Biochemist: The target is a DUF465 domain-containing protein from Wenzhouxiangellaceae, possibly just one domain of it: MSQSVIEKFRKFLSREERERILKREKLHKILKKMRKKQKELEEELAECHDVETASKLRKKIRILQEQRRKGTEMLAELRRLARQAEGGSHQSR

The starting binder is a nanobody, numbered sequentially along its chain: QVQLVESGGSLVQPGGSLRLSCAASGRIFSIQTMGWFRQAPGKEREFVAAIFWRSGLANYADSAKGRFTLSRDNTKNTVYLQMNSLKPDDTAVYYCAAKVRLPGASPGEKTDYWGQGTQVTVSS

A model of the two together, with the target as the first chain:
Amino acid sequence: MSQSVIEKFRKFLSREERERILKREKLHKILKKMRKKQKELEEELAECHDVETASKLRKKIRILQEQRRKGTEMLAELRRLARQAEGGSHQSR
Amino acid sequence: QVQLVESGGSLVQPGGSLRLSCAASGRIFSIQTMGWFRQAPGKEREFVAAIFWRSGLANYADSAKGRFTLSRDNTKNTVYLQMNSLKPDDTAVYYCAAKVRLPGASPGEKTDYWGQGTQVTVSS
Repeated sequence: MSQSVIEKFRKFLSREERERILKREKLHKILKKMRKKQKELEEELAECHDVETASKLRKKIRILQEQRRKGTEMLAELRRLARQAEGGSHQSR
Repeated sequence: QVQLVESGGSLVQPGGSLRLSCAASGRIFSIQTMGWFRQAPGKEREFVAAIFWRSGLANYADSAKGRFTLSRDNTKNTVYLQMNSLKPDDTAVYYCAAKVRLPGASPGEKTDYWGQGTQVTVSS
């Protein structure tokens, strides 16, 4: 392969790696916001004395817990794939 | 630094309706709870209704259930109390109340604010 083609290929791989890093960082930030939201809903539940409202709050909290679980699994998978790609193609940085 | 401004109190006939509003202004990091209390002459202030800000779910005192509806405008830090089927026993000064976290406060450190009150009179 010519030097110019090799350099374009390296820039392409660097862009893909950057996009993967940004995707993982975005997901991490979303998960942090979900954790904060869940804590705030738990505070509301602790102050709630109405049975119907408490039931609705518990339901909202359970849905959020499941979403966080799925997001954590997705982030773990993205990190696993990133390590796999680095192991097959060495990155000095 | 935080101000609650009520409006909508009036004289109304039994069976009538009123809509109260309350806007919170000032430096607020987050609202936890916002709602209404009332105080009739010679009586202690009593809870009417409040909305949990994060969930948007409302709580009502037994005396308000079925007749009053609390709603909010999240973008204006405003709550509305729609009062239907009003009775003379509903005559009171209605106070807006909010539990907020101020900028720079520790998590869980909340401060209560009260409005000046708006008079609701139900009489023929």

Structural biologist: Every structure and outcome here is a model's prediction of the interface, and none is a laboratory measurement.

Biochemist: How does the first candidate, Arg54Tyr/Leu57Lys in the binder's CDR2, fare?

Structural biologist: It is much less likely to bind, by the model, which cannot place it reliably. In the starting design, binder Arg54 lies against target Lys37, Glu40 and Leu41 and forms a salt bridge with Glu40. Binder Leu57 rests on target Thr53, Lys56, Leu57 and Lys60. A rigid tyrosine ring may fit poorly, or the new lysine may be repelled by the two target lysines beside it. The starting design remains the running best.

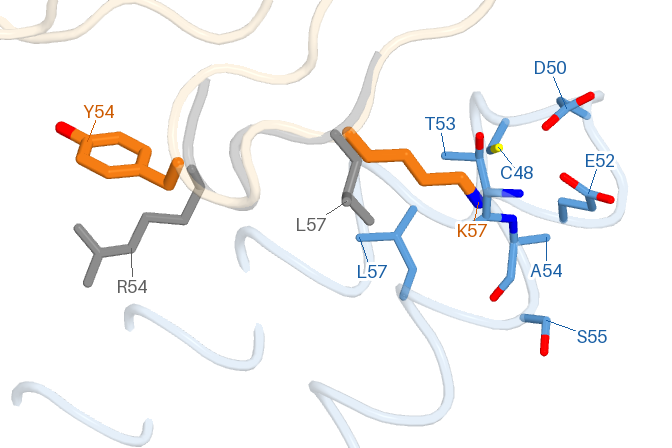
Arg54Tyr/Leu57Lys is overlaid on the earlier pose near target Asp50, Thr53 and Leu57, with old side chains in gray, new ones in orange and target residues in blue. In every panel, a dashed line is a polar contact in that particular model; the description keeps to bonds found in a majority of the models.

Biochemist: What about Ser55Ala/Lys99Gln, in CDR2 and CDR3?

Structural biologist: The pair is predicted to be very harmful, leaving no dependable pose. Binder Ser55 hydrogen bonds to target Glu44 through both backbone and side chain, and sits against Lys60. Binder Lys99 only grazes target Glu47. Alanine lacks serine's hydroxyl and glutamine lacks lysine's charge, so either loss could matter.

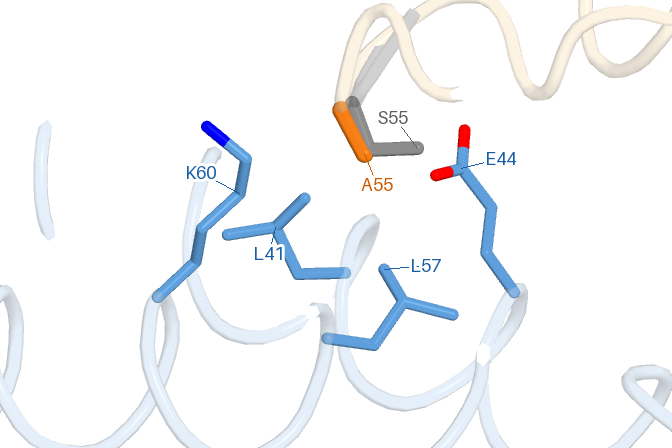
Ser55Ala is shown with target Leu41, Glu44, Leu57 and Lys60.

Biochemist: And Ser55Ile/Asn59Glu, both in CDR2?

Structural biologist: That candidate is far inferior by the score, with no trustworthy pose. Isoleucine puts a branched hydrocarbon where the hydroxyl meets target Glu44. Binder Asn59 only brushes target Cys48, Asp50 and Thr53, but a glutamate there could be repelled by Asp50. The two effects can't be separated.

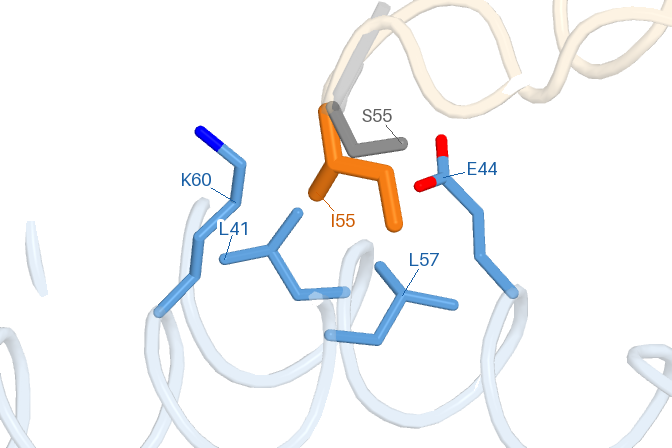
Ser55Ile is laid onto the earlier pose beside target Glu44 and Lys60.

Biochemist: What does Arg54Leu/Leu57Gln do?

Structural biologist: It is predicted to be harmless, about level with the running best, and is not carried forward. Binder Leu54 gives up the salt bridge but still packs against target Lys37, Glu40 and Leu41, and keeps the backbone hydrogen bond to Glu44. That suggests an aliphatic chain can do much of arginine's job. Binder Gln57 holds on to target Thr53, Lys56 and Lys60 but not the target's Leu57. Elsewhere, binder Phe52 leaves target Thr53, while binder Asn59 gains contacts with target Cys48 and His49.

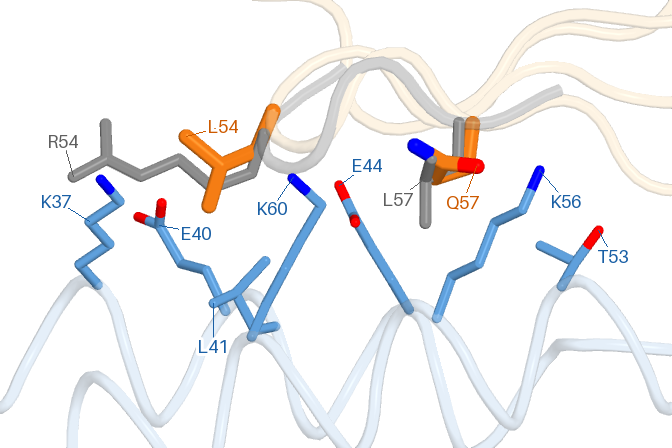
Arg54Leu/Leu57Gln is drawn with target Lys37, Glu40, Leu41, Thr53, Lys56 and Lys60.

Biochemist: How about Gln32Met in CDR1, together with Ser55Asp?

Structural biologist: By the model, that candidate is far less likely to bind, and its placement is uncertain. Methionine cannot replace the hydrogen bond from binder Gln32 to target Glu47. Aspartate swaps a hydrogen bond donor for a negative charge next to target Glu44, which is also negative. Either could be responsible.

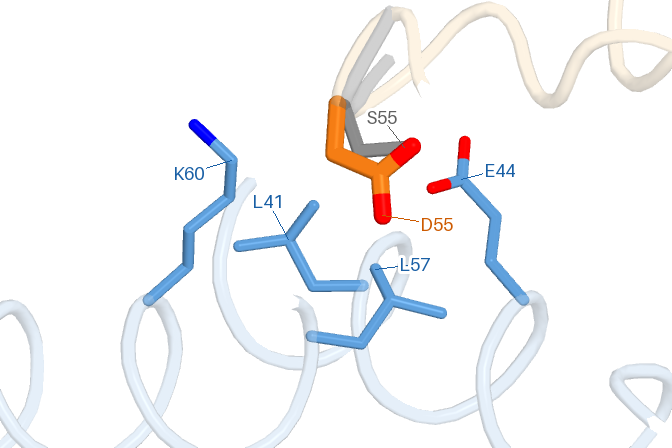
Ser55Asp is superimposed on the earlier pose near target Glu44 and Lys60.

Biochemist: What happens with Ser55Phe/Leu57Gln?

Structural biologist: It is greatly inferior by the score, and no convincing complex emerges. Glutamine at binder position 57 is tolerated alongside Leu54, so suspicion falls on the phenylalanine. Its ring cannot supply serine's hydrogen bond to target Glu44 and may be too big for the site.

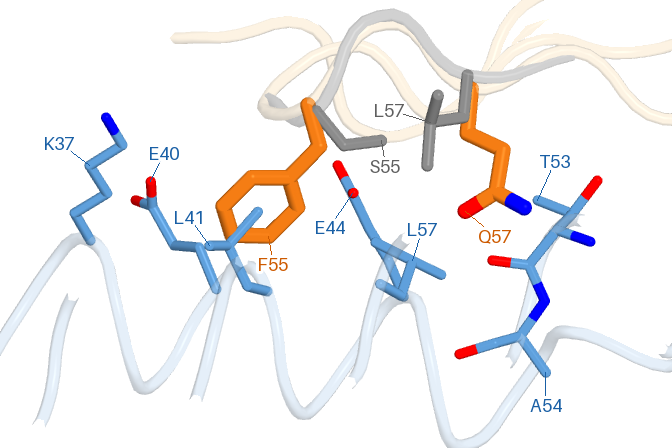
Ser55Phe/Leu57Gln is set onto the earlier pose with target Leu41, Glu44, Thr53 and Leu57.

Biochemist: And Phe52Val/Leu57Ser, also in CDR2?

Structural biologist: These changes are predicted to be severely harmful, and the model finds no reliable arrangement. Binder Phe52 spreads across target Glu44, Glu47, Cys48, Thr53 and Leu57, and the binder's Leu57 covers the adjoining surface. Shrinking both probably removes much of the nonpolar packing.

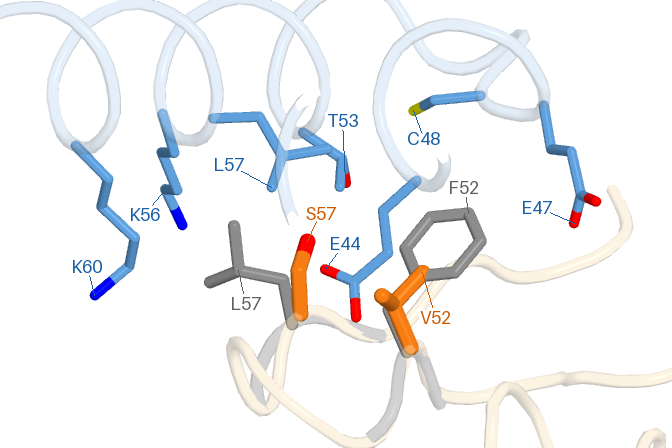
Phe52Val/Leu57Ser is overlaid on the earlier pose among target Glu44, Cys48, Thr53, Leu57 and Lys60.

Biochemist: What about Phe52Ser alone?

Structural biologist: It is much less likely to bind, by the model, again without a credible pose. This time the loss belongs to one position. A small polar serine presumably cannot cover the patch around target Cys48 and Leu57 as the ring does.

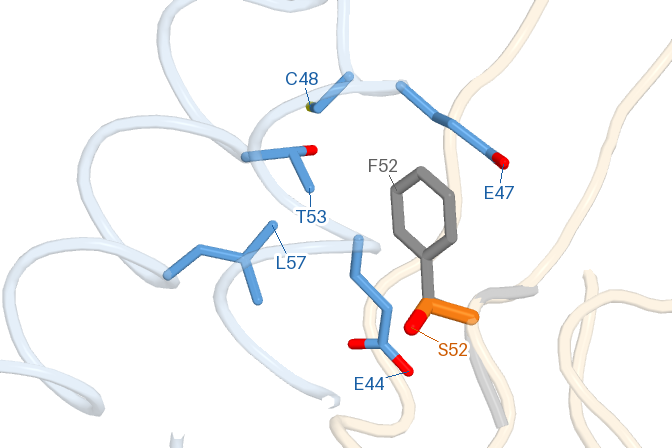
Phe52Ser is laid onto the earlier pose facing target Glu44, Glu47, Cys48, Thr53 and Leu57.

Biochemist: Where does the CDR2 pair Arg54Lys/Ala58His stand?

Structural biologist: It is about equal by the score, so the starting design stays. Binder Lys54 keeps the salt bridge to target Glu40 and the backbone bond to Glu44, but no longer packs on Lys37 or Leu41. Binder His58 makes the same backbone hydrogen bond to target Thr53 as alanine, a contact that needs no particular side chain. New contacts from binder Thr33, Phe47 and Asn59, to target Glu47, His49 and Cys48 respectively, may offset the lost packing.

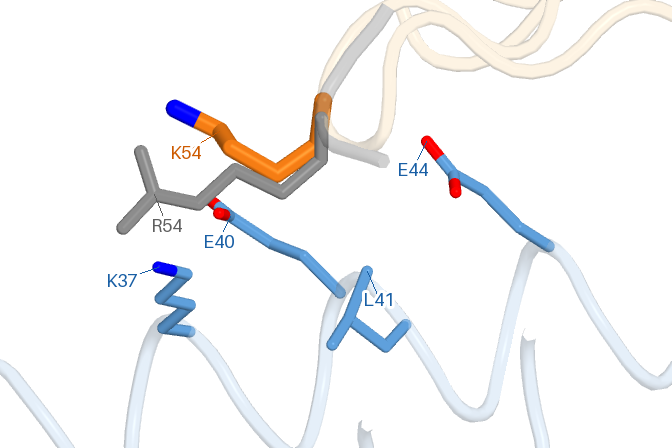
Arg54Lys is shown beside target Lys37, Glu40, Leu41 and Glu44.

Biochemist: What comes of Phe52Tyr/Ser55Arg?

Structural biologist: The combination is far inferior by the score and cannot be positioned with confidence. Tyrosine adds a hydroxyl to the ring that lies on target Cys48 and Leu57. Arginine could in principle pair with target Glu44, but it is much longer than serine and brings a positive charge near target Lys60. This pair alone can't tell us which matters.

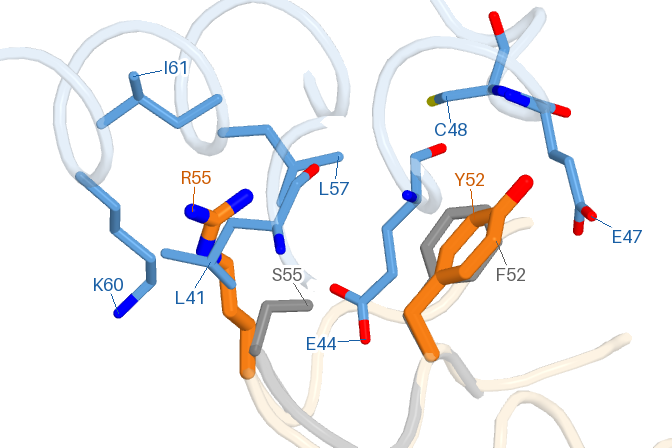
Phe52Tyr/Ser55Arg is superimposed on the earlier pose with target Glu44, Cys48, Leu57 and Lys60.

Biochemist: And Phe52Tyr by itself?

Structural biologist: That change is predicted to be harmless, though with no gain it is not kept. Binder Tyr52 still lies on target Glu44, Cys48 and Thr53, while losing Glu47 and Leu57, and binder Arg54 adds a backbone hydrogen bond to target Lys37. Either aromatic ring seems to serve, which points to Arg55 as the trouble in the previous candidate.

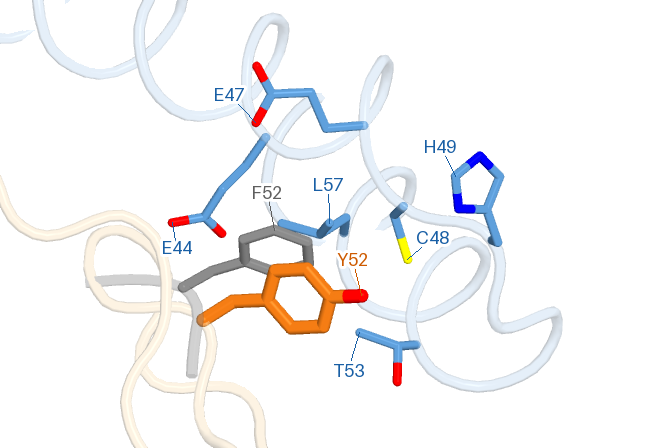
Phe52Tyr is drawn with target Glu44, Glu47, Cys48, Thr53 and Leu57.

Biochemist: What is the outcome for Asn59Leu?

Structural biologist: By the model, it is about as likely to bind as the running best, which stays unchanged. Leucine turns asparagine's glancing contacts into real packing against target Asp50 and Thr53, and binder Trp53 gains a backbone hydrogen bond to target Glu44. The added contacts bring no clear advantage.

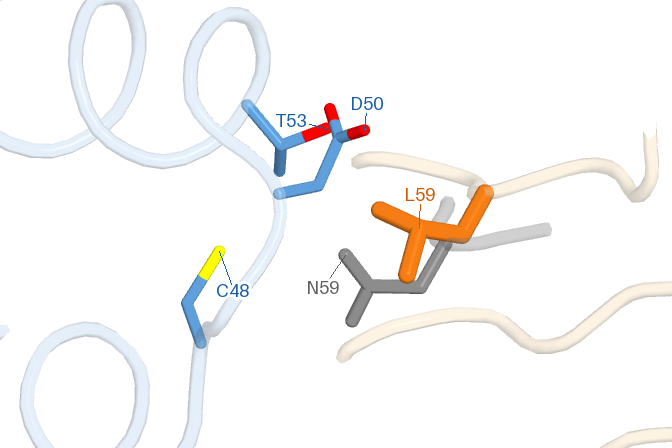
Asn59Leu is shown near target Cys48, Asp50 and Thr53.

Biochemist: How does Lys99Arg/Ser106Thr, in CDR3, compare?

Structural biologist: It is superior by the score and becomes the running best. Where lysine hardly reaches target Glu47, binder Arg99 forms a salt bridge with it, plausibly because arginine is longer and its guanidinium group suits a carboxylate. Binder position 106 has no steady target contact before or after. Binder Asn59 also gains a hydrogen bond to target Thr53, while binder Phe52 loses its packing on target Glu47. Arginine is the likelier contributor, but neither change is examined alone.

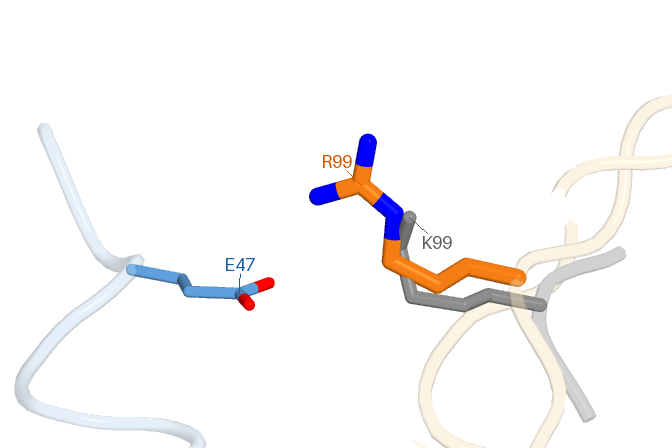
Lys99Arg is shown with target Glu47.

Biochemist: With those two carried forward, what does Phe52Asp do?

Structural biologist: It is predicted to be very harmful, with no dependable pose, and is dropped. The ring's packing on target Glu44, Cys48, Thr53 and Leu57 gives way to a short, charged side chain. As with serine, lost coverage is a likely cause, and repulsion from target Glu44 may add to it.

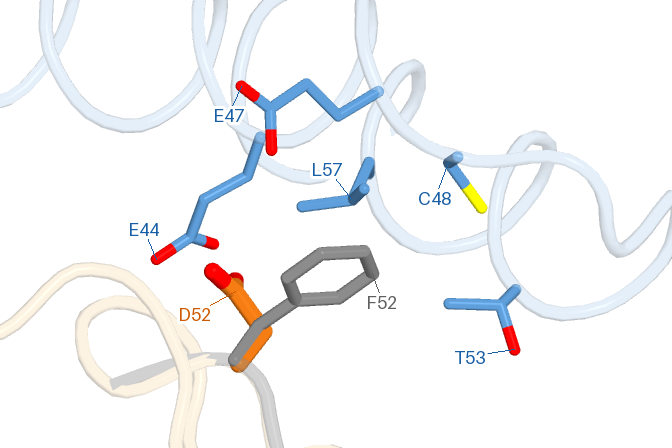
Phe52Asp is overlaid on the earlier pose near target Glu44, Glu47, Cys48, Thr53 and Leu57.

Biochemist: What about Gln32Arg in CDR1?

Structural biologist: That candidate is more likely to bind, by the model, and takes over as the running best. Binder Arg32 trades glutamine's hydrogen bond to target Glu47 for salt bridges with Glu40, Glu43 and Glu44. It also packs against Glu40 and hydrogen bonds to its backbone. A long, positive side chain appears well matched to this acidic face of the helix. Binder Phe52 regains target Glu47 and framework Lys65 pairs with target Asp50, although binder Asn59 loses its bond to target Thr53.

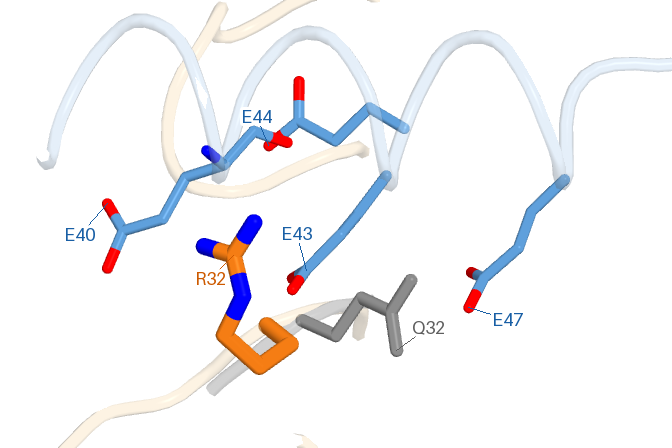
Gln32Arg is drawn with target Glu40, Glu43, Glu44 and Glu47.

Biochemist: Keeping Arg32, how does Phe52Leu/Asn59Lys fare?

Structural biologist: It is far inferior by the score and is not adopted. Binder Leu52 retains target Glu44 and Thr53 but loses Glu47, Cys48 and Leu57. Binder Lys59 rests against target Asp50 without forming a salt bridge. Binder Arg32 also loses its salt bridges to target Glu40 and Glu44, and binder Arg54's new contacts with target Lys37, Glu43 and Glu44 apparently don't compensate. Leucine may be a poor substitute for a flat ring, though the lysine could share the responsibility.

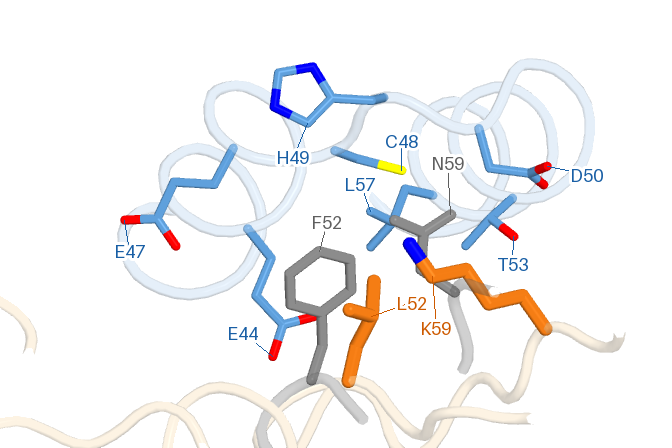
Phe52Leu/Asn59Lys is shown with target Glu44, Cys48, Asp50, Thr53 and Leu57.

Biochemist: And Phe29Ser/Gly56Asn, in CDR1 and CDR2?

Structural biologist: The pair is predicted to be helpful, making this the new running best. Neither binder position touches the target steadily before or after, so the contacts don't explain the gain, and neither change can be credited separately.

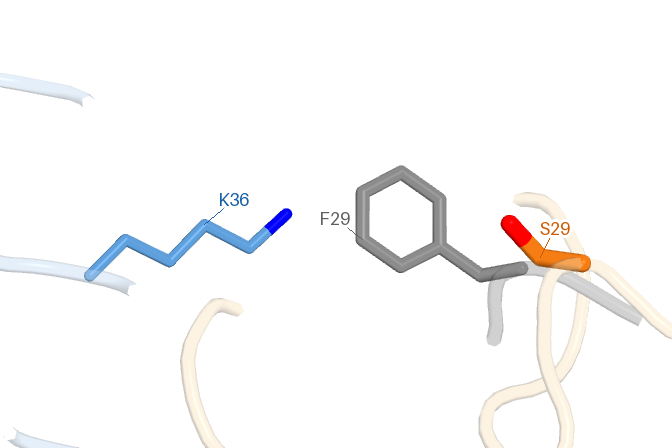
Phe29Ser is shown with target Lys36.

Biochemist: Which design is best overall?

Structural biologist: That one, carrying Phe29Ser/Gln32Arg/Gly56Asn/Lys99Arg/Ser106Thr. It is far superior to the start by the score, although its predicted interface is only moderately confident. Its sequence is: QVQLVESGGSLVQPGGSLRLSCAASGRISSIRTMGWFRQAPGKEREFVAAIFWRSNLANYADSAKGRFTLSRDNTKNTVYLQMNSLKPDDTAVYYCAARVRLPGATPGEKTDYWGQGTQVTVSS

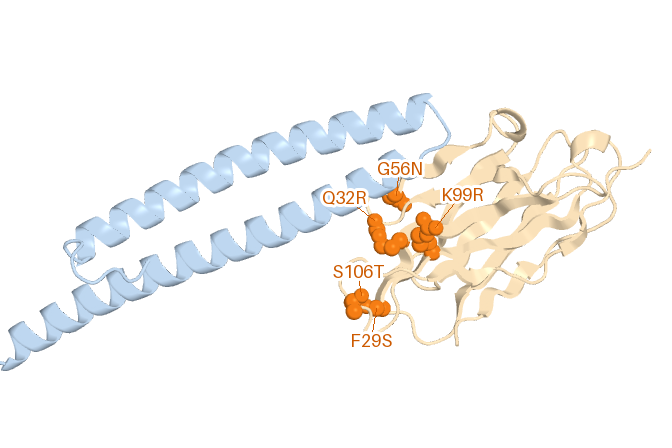
The whole final complex shows the target in pale blue and the binder in pale orange, with side chains that differ from the start as orange spheres.

Biochemist: So what does this target want from a binder?

Structural biologist: The predictions favor positive side chains facing its helical glutamates. In the final design, binder Arg32 pairs with target Glu40 and Glu44, binder Arg54 with Glu40, binder Arg99 with Glu47, and binder Lys110 with Glu43. Arg32 has the clearest support, since it improves the prediction as a single change.

In CDR2, they favor an aromatic ring at binder position 52, covering the patch around target Cys48, and serine at binder position 55, hydrogen bonding to target Glu44. Every candidate that replaces that serine fares much worse, though each carries a second change. Binder positions 54, 57, 58 and 59 are more forgiving, accepting leucine or lysine, glutamine, histidine and leucine respectively, in the combinations tried.

The predictions argue against small or acidic residues at binder position 52, and against bulk or a lost hydroxyl at 55. They also suggest caution with positive charge at binder positions 55 and 57, where it would sit beside the target's own lysines.